# Side-chain swaps in an antibody Fv against a Streptomyces EFG/EF2 domain protein

Target sequence: MTTEPRTFPPRTLSAVKAVYARQAGCPSSFALAVADFEPRAEGVRFGTADTCTVPGWPDARVTELQEAFGSGVREELEEFATLNPGTTVAVAVVLRSIKVHEVDSHPRAFRQVGRQAVQNALAAAYGPPSTPWPRLS

Starting Fv: VH: EVQLQQSGGELAKPGASVKMSCKSSGYTFTNHEMHWAKQAAGAGLEWIGYIDPHNGGTAYNAAFKGKATLAADKSSSTAYMAAAALTSEDSAVYYCARSSGFTLRYWGQGTTLTVSS VL: DVLMTQAPLTLPVSLGDQASISCRSSQALVGSLGNNNLEWYLQKPGQSPALLIYKVSNRASGVPDRFSGSGSGTDFTLKISRVEAEDLGVYYCFQDNFDTITFGGGTKLEIK

This is the structural model for those sequences.
């Protein structure tokens, strides 16, 4: 049996959509993001498209959400790499766009949608897992 | 507004080392790559490398490996480029540039290094 | 490494002329998002470089519509439909294929 090394992503994964929505108890949460996952030779790069804007929101507020998304992506990729040593993570991630709710969108929600975007990219690459992907708490 | 303020010009002798800085403001320092480029007098732009301030990861143009060293200080939102074993070929203007996505959207004003014997 | 070759090296023009600058890469800049991160920068005399065009054909904010970019594969072109005095300087093409990063050698636009 041949054990072949695996590289994430195995091909360009364009327009990966992720939604994080929670309602109950704590403040409601909503985040939506679209990101591209591009193969590269090694390591992780993260960038945000210049067109990733939210009309009518202050730039600082939008930037905070973009940064939280990026943190979630990096955390999830790191956890995946640690728990799956047979797979090399070598990716450039581009945050293409976000969608917000005036009240329910906050950095915690965007951190979670960053994690979800990685999970959705993994499912796009390899199909839905028979066992849930590793996650925090 | 995004601003990149580079350190002042340097005069150095051959064999010396130099460390120049690029202080940023108006954005979250750790979320964007900081790139460096060299422009010798009368020459074009030459890419040196970048640093990811989030984790300190770097990439270099092969021509600058062993010559240039990139660093970042999160607490001061400042990127640094050091160059060692200077020769007259290192005399140039050095720019820092912050990426947006993978484009070099914001540029510093440049730091002039003059290496003369 | 990806080599980026610009032509011409110097482009003398009269004000009001059309100008055309070529950039050729040593390997195809193809991807799912087209020629991602193929850009043009302008460095005016005494100034830092500034972004002009990103992703082959998108003008940066504040860039006049007389500037246009086109191309695919290995061949890319920047056009200026009517050259104005403020357009003088050195134009650089640039690529980032997510692994290597390269400037072109530059094209100096100058008045005859």
């Amino acid at each position: 049996m041949t054990t072949e090394p695996r590289t994430f992503p195995p091909r360009t994964l364009s327009a990966v959509k992720a939604v994080y929505a929670r309602q109950a108890g704590c403040p409601s949460s909503f985040a939506l993001a679209v990101a591209d996952f591009e193969p590269r030779a090694e390591g992780v790069r993260f960038g945000t498209a210049d067109t990733c804007t939210v009309p009518g929101w202050p730039d600082a507020r939008v930037t905070e959400l973009q940064e939280a998304f990026g943190s979630g992506v990096r955390e999830e990729l790191e956890e995946f790499a640690t728990l799956n040593p047979g797979t090399t993570v070598a990716v450039a991630v581009v945050l293409r766009s976000i969608k917000v709710h005036e009240v329910d969108s906050h950095p915690r929600a965007f951190r979670q949608v960053g994690r979800q975007a990685v999970q959705n990219a993994l499912a796009a690459a390899y199909g839905p897992p028979s066992t849930p992907w590793p996650r925090l708490s | 507004e995004v601003q990149l303020q580079q350190s002042g010009g340097e005069l150095a002798k051959p064999g010396a080392s130099v460390k120049m800085s690029c202080k940023s403001s108006g954005y979250t320092f750790t979320n964007h790559e900081m790139h460096w480029a060299k422009q010798a007098a009368g020459a074009g732009l030459e890419w040196i490398g970048y640093i990811d301030p989030h984790n300190g990861g770097t990439a270099y143009n092969a021509a600058f490996k062993g010559k240039a060293t990139l660093a970042a200080d999160k607490s001061s939102s400042t990127a640094y480029m050091a160059a060692a074993a200077l020769t007259s070929e290192d005399s140039a203007v050095y720019y820092c540039a912050r990426s947006s996505g993978f484009t070099l959207r914001y540029w510093g004003q440049g730091t002039t290094l003059t290496v003369s014997s | 490494d990806v080599l980026m070759t610009q032509a011409p090296l110097t482009l003398p023009v009269s004000l009001g002329d059309q100008a055309s600058i070529s950039c050729r890469s040593s390997q195809a800049l193809v991807g799912s998002l087209g020629n991602n991160n193929l850009e043009w920068y302008l460095q005016k005399p005494g100034q830092s470089p500034a972004l002009l065009i990103y992703k082959v054909s998108n003008r940066a904010s504040g860039v006049p519509d007389r500037f246009s970019g086109s191309g695919s594969g290995t061949d890319f072109t920047l056009k200026i439909s009517r050259v104005e005095a403020e357009d003088l300087g050195v134009y650089y093409c640039f690529q980032d294929n997510f692994d290597t990063i390269t400037f072109g050698g530059g094209t100096k636009l100058e008045i005859k």

The target was a Streptomyces protein containing a translation elongation factor EFG/EF2 domain. The site spanned strands bearing Glu38, Arg40, Arg45 to Thr48, Ala92 and Val94, loop residues including Asp50, and a helical surface bearing Glu67, Arg74 and Glu78. Binder residues carry the prefix H: (heavy chain) or L: (light chain), target residues have none, and numbering is sequential along each chain.

Every structure and binding effect described here was computed, not measured. Each candidate was built on, and compared with, the best design up to that point, called the incumbent.

## Aspartate in place of H:Tyr50, leucine in place of H:Asp52 and phenylalanine in place of L:Leu33

This candidate was expected to be a far weaker binder than the starting design, and could not be placed reliably on the target. H:Tyr50 had packed against and hydrogen-bonded to Arg45, while H:Asp52 had formed a salt bridge with Arg74. Shortening the first and neutralizing the second probably loosened both arginine contacts. L:Leu33 had only grazed the target.

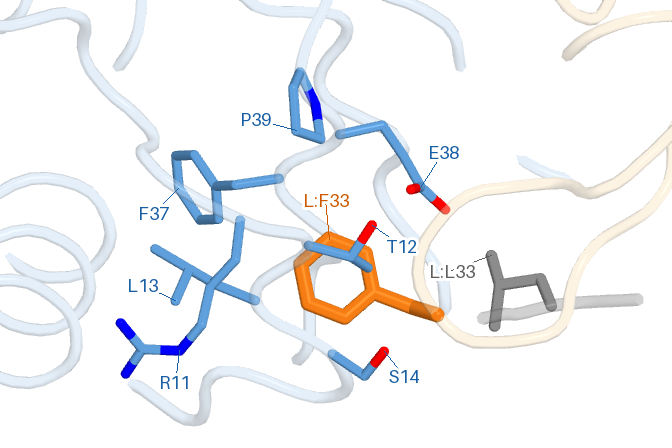
Phenylalanine in place of L:Leu33, overlaid on the earlier pose near Ser14 and Glu38, with the old side chain gray, the new one orange and target residues blue. Here and below, any dashes link polar atoms that lie close in one sampled model; only those that persist from model to model count as bonds in the text.

## Glutamate in place of H:Ser100 and glycine in place of H:Phe102

These swaps were predicted to weaken binding greatly, leaving no dependable pose. H:Phe102, in CDR-H3, had rested against Arg45, Phe46, Gly47, Ala92 and Val94, a surface that glycine has no side chain to cover. The glutamate may also have been repelled by Asp50, which the serine had brushed.

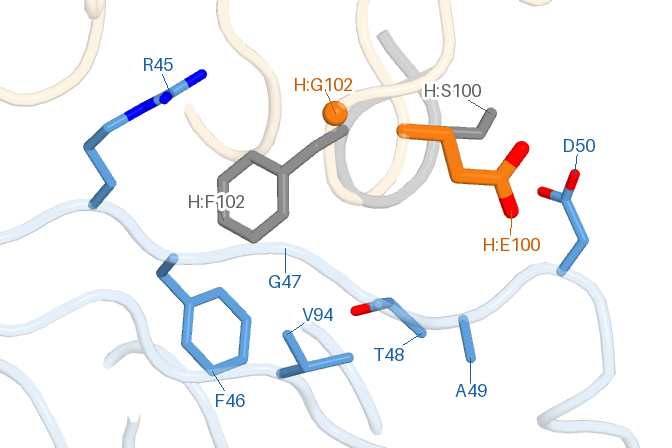
Glycine in place of H:Phe102 and glutamate in place of H:Ser100, overlaid on the earlier pose beside Arg45, Asp50 and Val94.

## Aspartate in place of H:Asn31 and tyrosine in place of L:Asp96

Predicted binding was sharply reduced, and the binder's position became uncertain. H:Asn31 had packed against Glu67, so aspartate there risked repulsion between two acids. Tyrosine, being uncharged, could not preserve the salt bridge from L:Asp96 to Arg45.

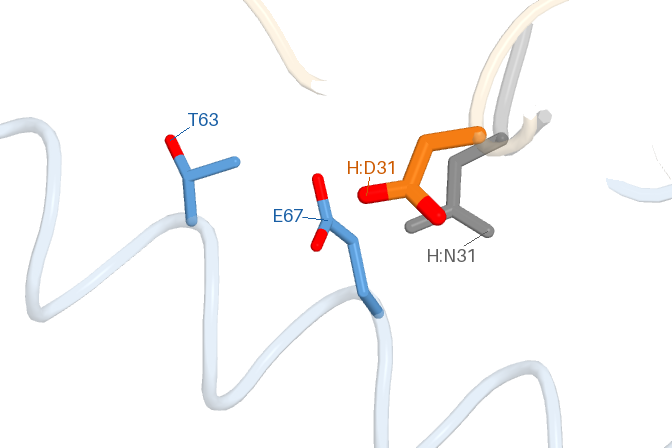
Aspartate in place of H:Asn31, overlaid on the earlier pose near Thr63 and Glu67.

## Leucine in place of H:Asp52, arginine in place of H:Ser100 and asparagine in place of H:Thr103

The candidate underperformed badly in silico and yielded no trustworthy complex. H:Ser100 had made little contact and H:Thr103 none that lasted. Removing the acid that paired with Arg74 was therefore a plausible cause, although the CDR-H3 swaps could have disturbed that loop.

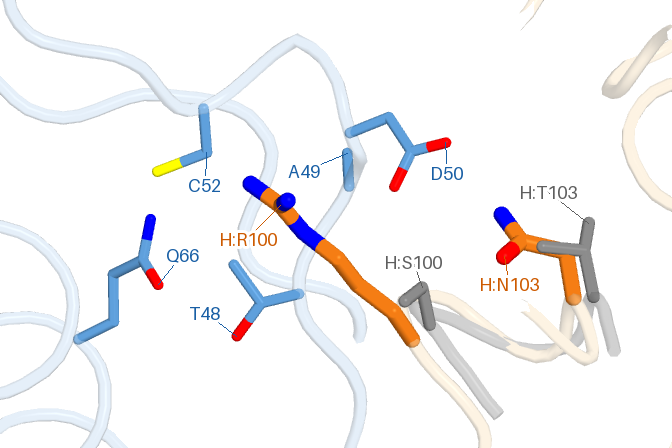
Arginine in place of H:Ser100 and asparagine in place of H:Thr103, near Thr48, Asp50 and Gln66.

## Lysine in place of H:Ser100, arginine in place of L:Leu33 and arginine in place of L:Asn37

Predicted binding was improved, and this candidate became the incumbent. The contacts did not explain the gain. H:Lys100 only brushed Asp50, L:Arg37 had no lasting partner, and L:Arg33 lay near the like-charged Arg96. The added positive charge may have complemented Asp36, Glu38 and Asp50 at longer range.

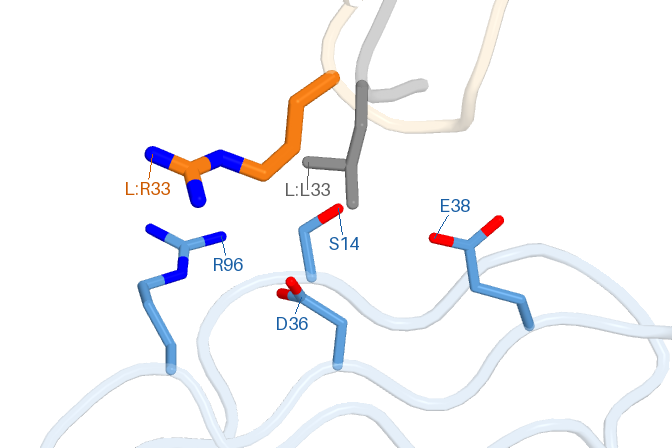
Arginine in place of L:Leu33, among Ser14, Asp36, Glu38 and Arg96.

## Tyrosine in place of H:Asn31 and tyrosine in place of H:His32

Together these CDR-H1 swaps were predicted to stabilize the complex, and both were carried forward into a new incumbent. H:Tyr31 packed against Glu67 as the asparagine had. H:Tyr32 retained the histidine's hydrogen bond to Glu67 and added packing. Tyrosine probably suited this helix because its ring can cover a glutamate's aliphatic stem while its hydroxyl donates a hydrogen bond.

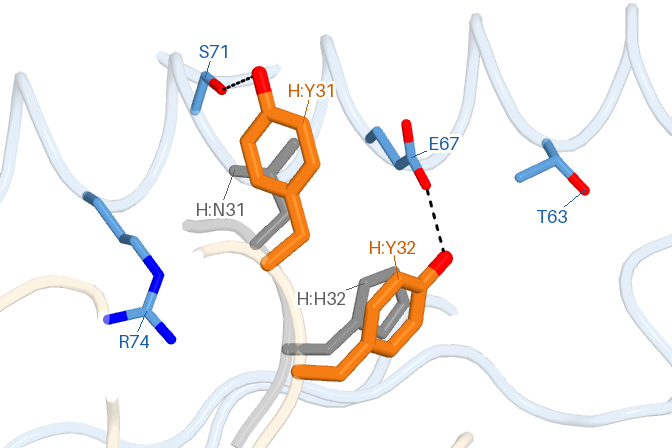
Tyrosines in place of H:Asn31 and H:His32, beside Glu67, Ser71 and Arg74.

## Glycine in place of H:Tyr50 and leucine in place of L:Phe98

A weaker binder was expected from this pair. In the incumbent, H:Tyr50 hydrogen-bonded to Arg40 and Arg45 and packed against the latter, and glycine kept none of this. L:Leu98 preserved packing on Glu38 and Ala92 and the backbone hydrogen bonds to both arginines, but no longer reached Val94. A new salt bridge from L:Arg37 to Glu38 apparently did not compensate.

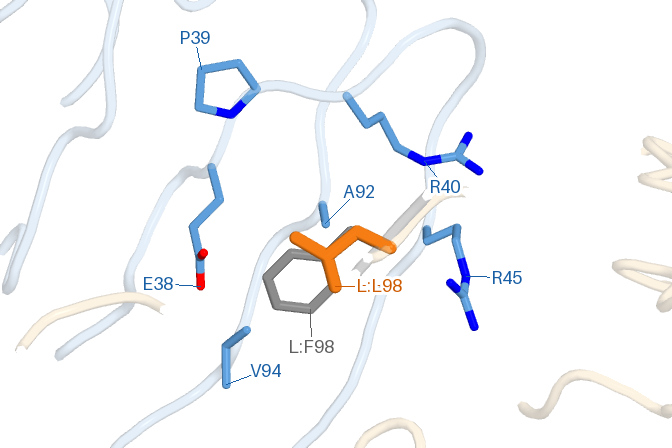
Leucine in place of L:Phe98, near Glu38, Arg40, Arg45, Ala92 and Val94.

## Alanine in place of H:Lys100 and valine in place of L:Ser32

In silico, the candidate underperformed the incumbent by a wide margin. Valine lost the serine's hydrogen bond to Glu38, and neighboring L:Arg33 stopped packing against Arg96. Alanine gave up a positive charge near Asp50 and light contacts with Thr63 and Gln66. Hydrogen bonds appeared from H:Thr28 to Glu67 and between the backbones of H:Gly101 and Thr48, so the contacts only partly explained so large a drop.

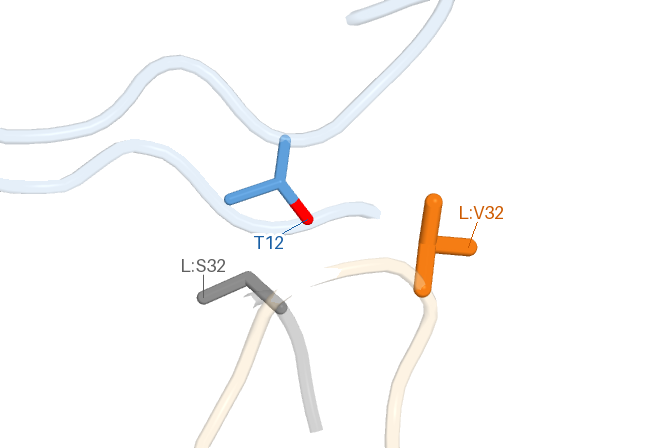
Valine in place of L:Ser32 near Thr12, with the old binder overlaid on the new pose.

## Asparagine in place of H:Tyr31, histidine in place of H:Tyr32 and tyrosine in place of H:His54

This combination was predicted to weaken binding. H:Tyr54 matched the histidine, packing against Arg74 and hydrogen-bonding to Glu78. The other swaps restored the original CDR-H1 and removed the packing of H:Tyr32 on Glu67. New hydrogen bonds from H:Asn31 to Ser71 and H:Thr28 to Glu67 did not rescue the result, which was consistent with the paired tyrosines being useful.

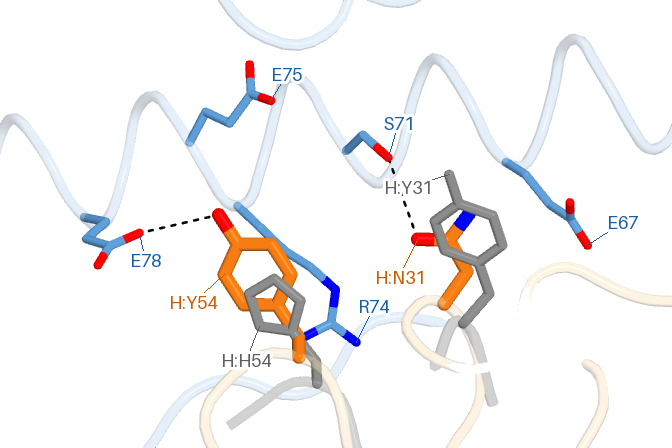
Asparagine in place of H:Tyr31 and tyrosine in place of H:His54, along Glu67, Ser71, Arg74 and Glu78.

## Glutamine in place of L:Arg33, tyrosine in place of L:Asp96 and tryptophan in place of L:Phe98

The three swaps were predicted to destabilize the complex severely, and no credible pose emerged. Tyrosine again removed an acid from Arg45, while tryptophan may have been too bulky where phenylalanine had met Glu38, Ala92 and Val94. Any relief of the repulsion between L:Arg33 and Arg96 was evidently insufficient.

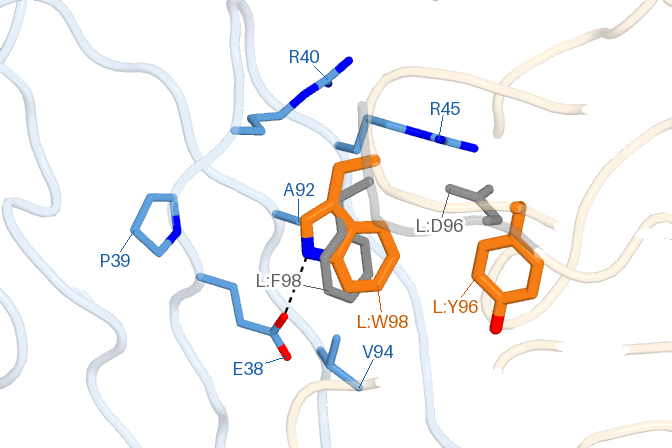
Tryptophan in place of L:Phe98 and tyrosine in place of L:Asp96, near Glu38, Arg45, Ala92 and Val94.

## Aspartate in place of H:Glu33, leucine in place of H:Gly101 and asparagine in place of L:Asp99

Predicted binding was greatly reduced, with the pose left unresolved. H:Glu33 had formed a salt bridge with Arg45, which the shorter aspartate might not reach. L:Asp99 had paired with Arg40 and hydrogen-bonded to the Ala41 backbone, and asparagine lacked its charge. Leucine may have crowded Gly47 and Thr48, which the glycine had skimmed.

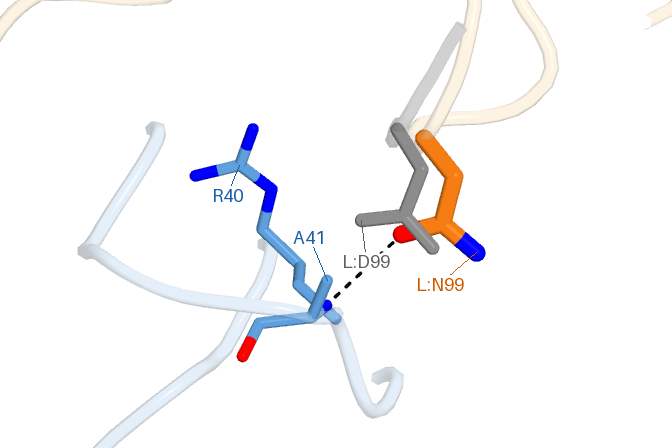
Asparagine in place of L:Asp99, beside Arg40 and Ala41.

## Glutamate in place of H:His35 and glutamine in place of L:Asp96

This candidate was expected to be a much weaker binder and had no reliable placement. Glutamine removed the charge by which L:Asp96 held Arg45. H:His35 had only grazed that arginine, and an acid there did not make up the loss, suggesting that the location of the charge mattered.

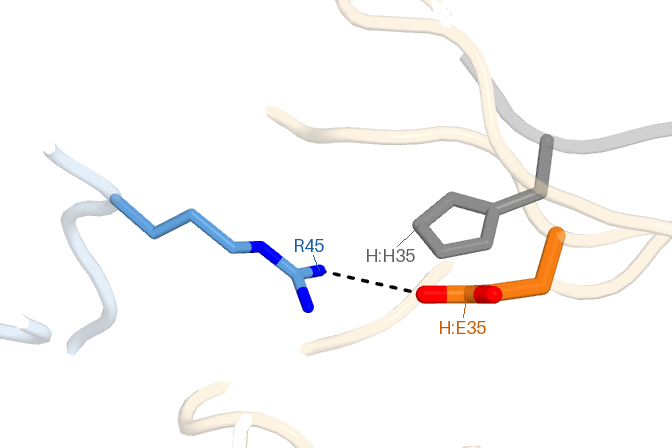
Glutamate in place of H:His35, near Arg45.

## Histidine in place of H:Arg105 and leucine in place of L:Phe98

The pair underperformed in silico. The salt bridge from H:Arg105 to Asp50 became a hydrogen bond, presumably a weaker link, and leucine again lost contact with Val94. L:Arg37 gained a salt bridge to Glu38 and H:Thr28 a hydrogen bond to Glu67, but these seemed not to offset the losses.

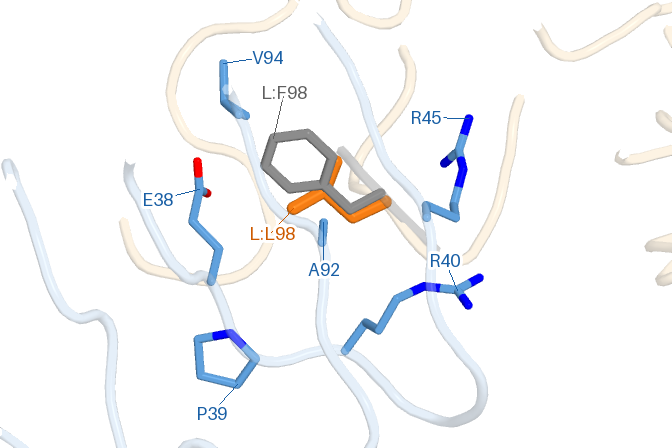
Leucine in place of L:Phe98, with Glu38, Arg45, Ala92 and Val94 nearby.

## Serine in place of H:Lys100, aspartate in place of H:Gly101 and tryptophan in place of L:Ile101

A large reduction in binding was predicted, and the complex could not be modelled with confidence. All three original residues had touched the target only lightly. The heavy-chain swaps made CDR-H3 more negative near Asp50, and the new aspartate and tryptophan may have crowded Thr48 and Arg45, respectively.

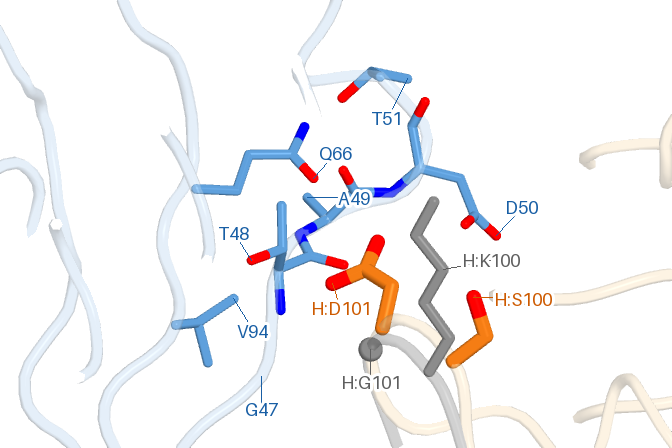
Aspartate in place of H:Gly101 and serine in place of H:Lys100, overlaid on the earlier pose near Gly47, Thr48 and Asp50.

## Aspartate in place of H:Tyr50 and tyrosine in place of H:Phe102

These swaps were predicted to destabilize the complex heavily, and no convincing pose remained. Aspartate offered Arg40 and Arg45 a complementary charge but lacked the tyrosine's reach and ring. The hydroxyl added to H:Phe102 may have fitted poorly against Phe46, Gly47 and Val94, though its effect was not isolated.

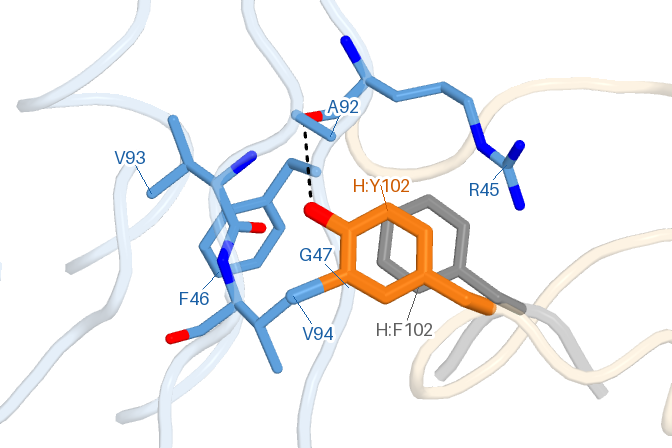
Tyrosine in place of H:Phe102, against Arg45, Phe46, Gly47 and Val94.

## Arginine in place of H:Tyr32 and arginine in place of L:Ser32

Predicted binding was reduced. H:Arg32 exchanged the tyrosine's packing and hydrogen bond for a salt bridge with Glu67. L:Arg32 lost the hydrogen bond to Glu38 and merely brushed Thr12, while L:Arg33 stopped packing against Arg96. These losses apparently outweighed new contacts from H:Thr28 to Glu67, H:Tyr31 to Ser71 and H:Gly101 to Thr48.

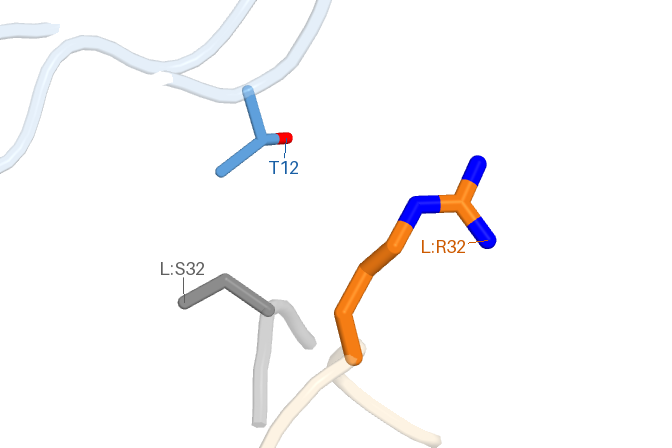
Arginine in place of L:Ser32 near Thr12, with the old binder overlaid on the new pose.

## The resulting design and the target's preferences

The best design carried H:Tyr31, H:Tyr32, H:Lys100, L:Arg33 and L:Arg37. Its interface was modelled with confidence, and it was expected to be a far stronger binder than the starting Fv.

Final Fv: VH: EVQLQQSGGELAKPGASVKMSCKSSGYTFTYYEMHWAKQAAGAGLEWIGYIDPHNGGTAYNAAFKGKATLAADKSSSTAYMAAAALTSEDSAVYYCARSKGFTLRYWGQGTTLTVSS VL: DVLMTQAPLTLPVSLGDQASISCRSSQALVGSRGNNRLEWYLQKPGQSPALLIYKVSNRASGVPDRFSGSGSGTDFTLKISRVEAEDLGVYYCFQDNFDTITFGGGTKLEIK

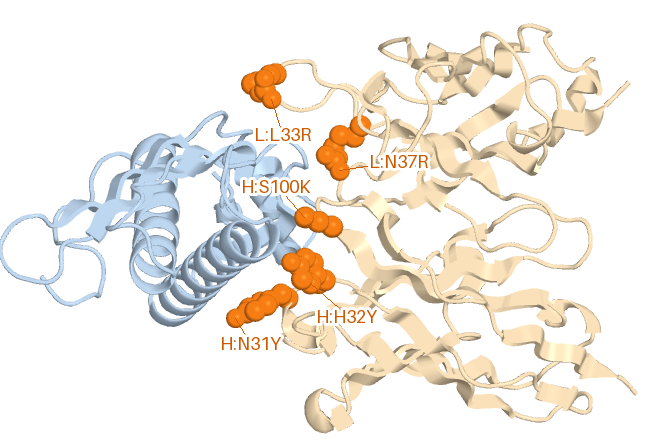
The whole final complex, with the target pale blue, the binder pale orange and side chains that differ from the start as orange spheres.

Because every candidate combined swaps, preferences at single positions remained inferences. The predictions favored acids facing the target's arginines: H:Glu33 and L:Asp96 at Arg45, L:Asp99 at Arg40, and H:Asp52 at Arg74. They also favored aromatic packing, with H:Tyr50 on Arg45, H:Phe102 and L:Phe98 over the strands around Val94, and two CDR-H1 tyrosines at Glu67. Around this core, they supported a small hydrogen-bonding L:Ser32 at Glu38, H:Arg105 at Asp50, and positive charge among H:100, L:33 and L:37.

The predictions argued against neutralizing or shortening those acids, shrinking or enlarging the central rings, giving H:Gly101 a side chain, and placing acids near Asp50 or Glu67. A new salt bridge did not guarantee better predicted binding when existing packing or hydrogen bonds were lost with it.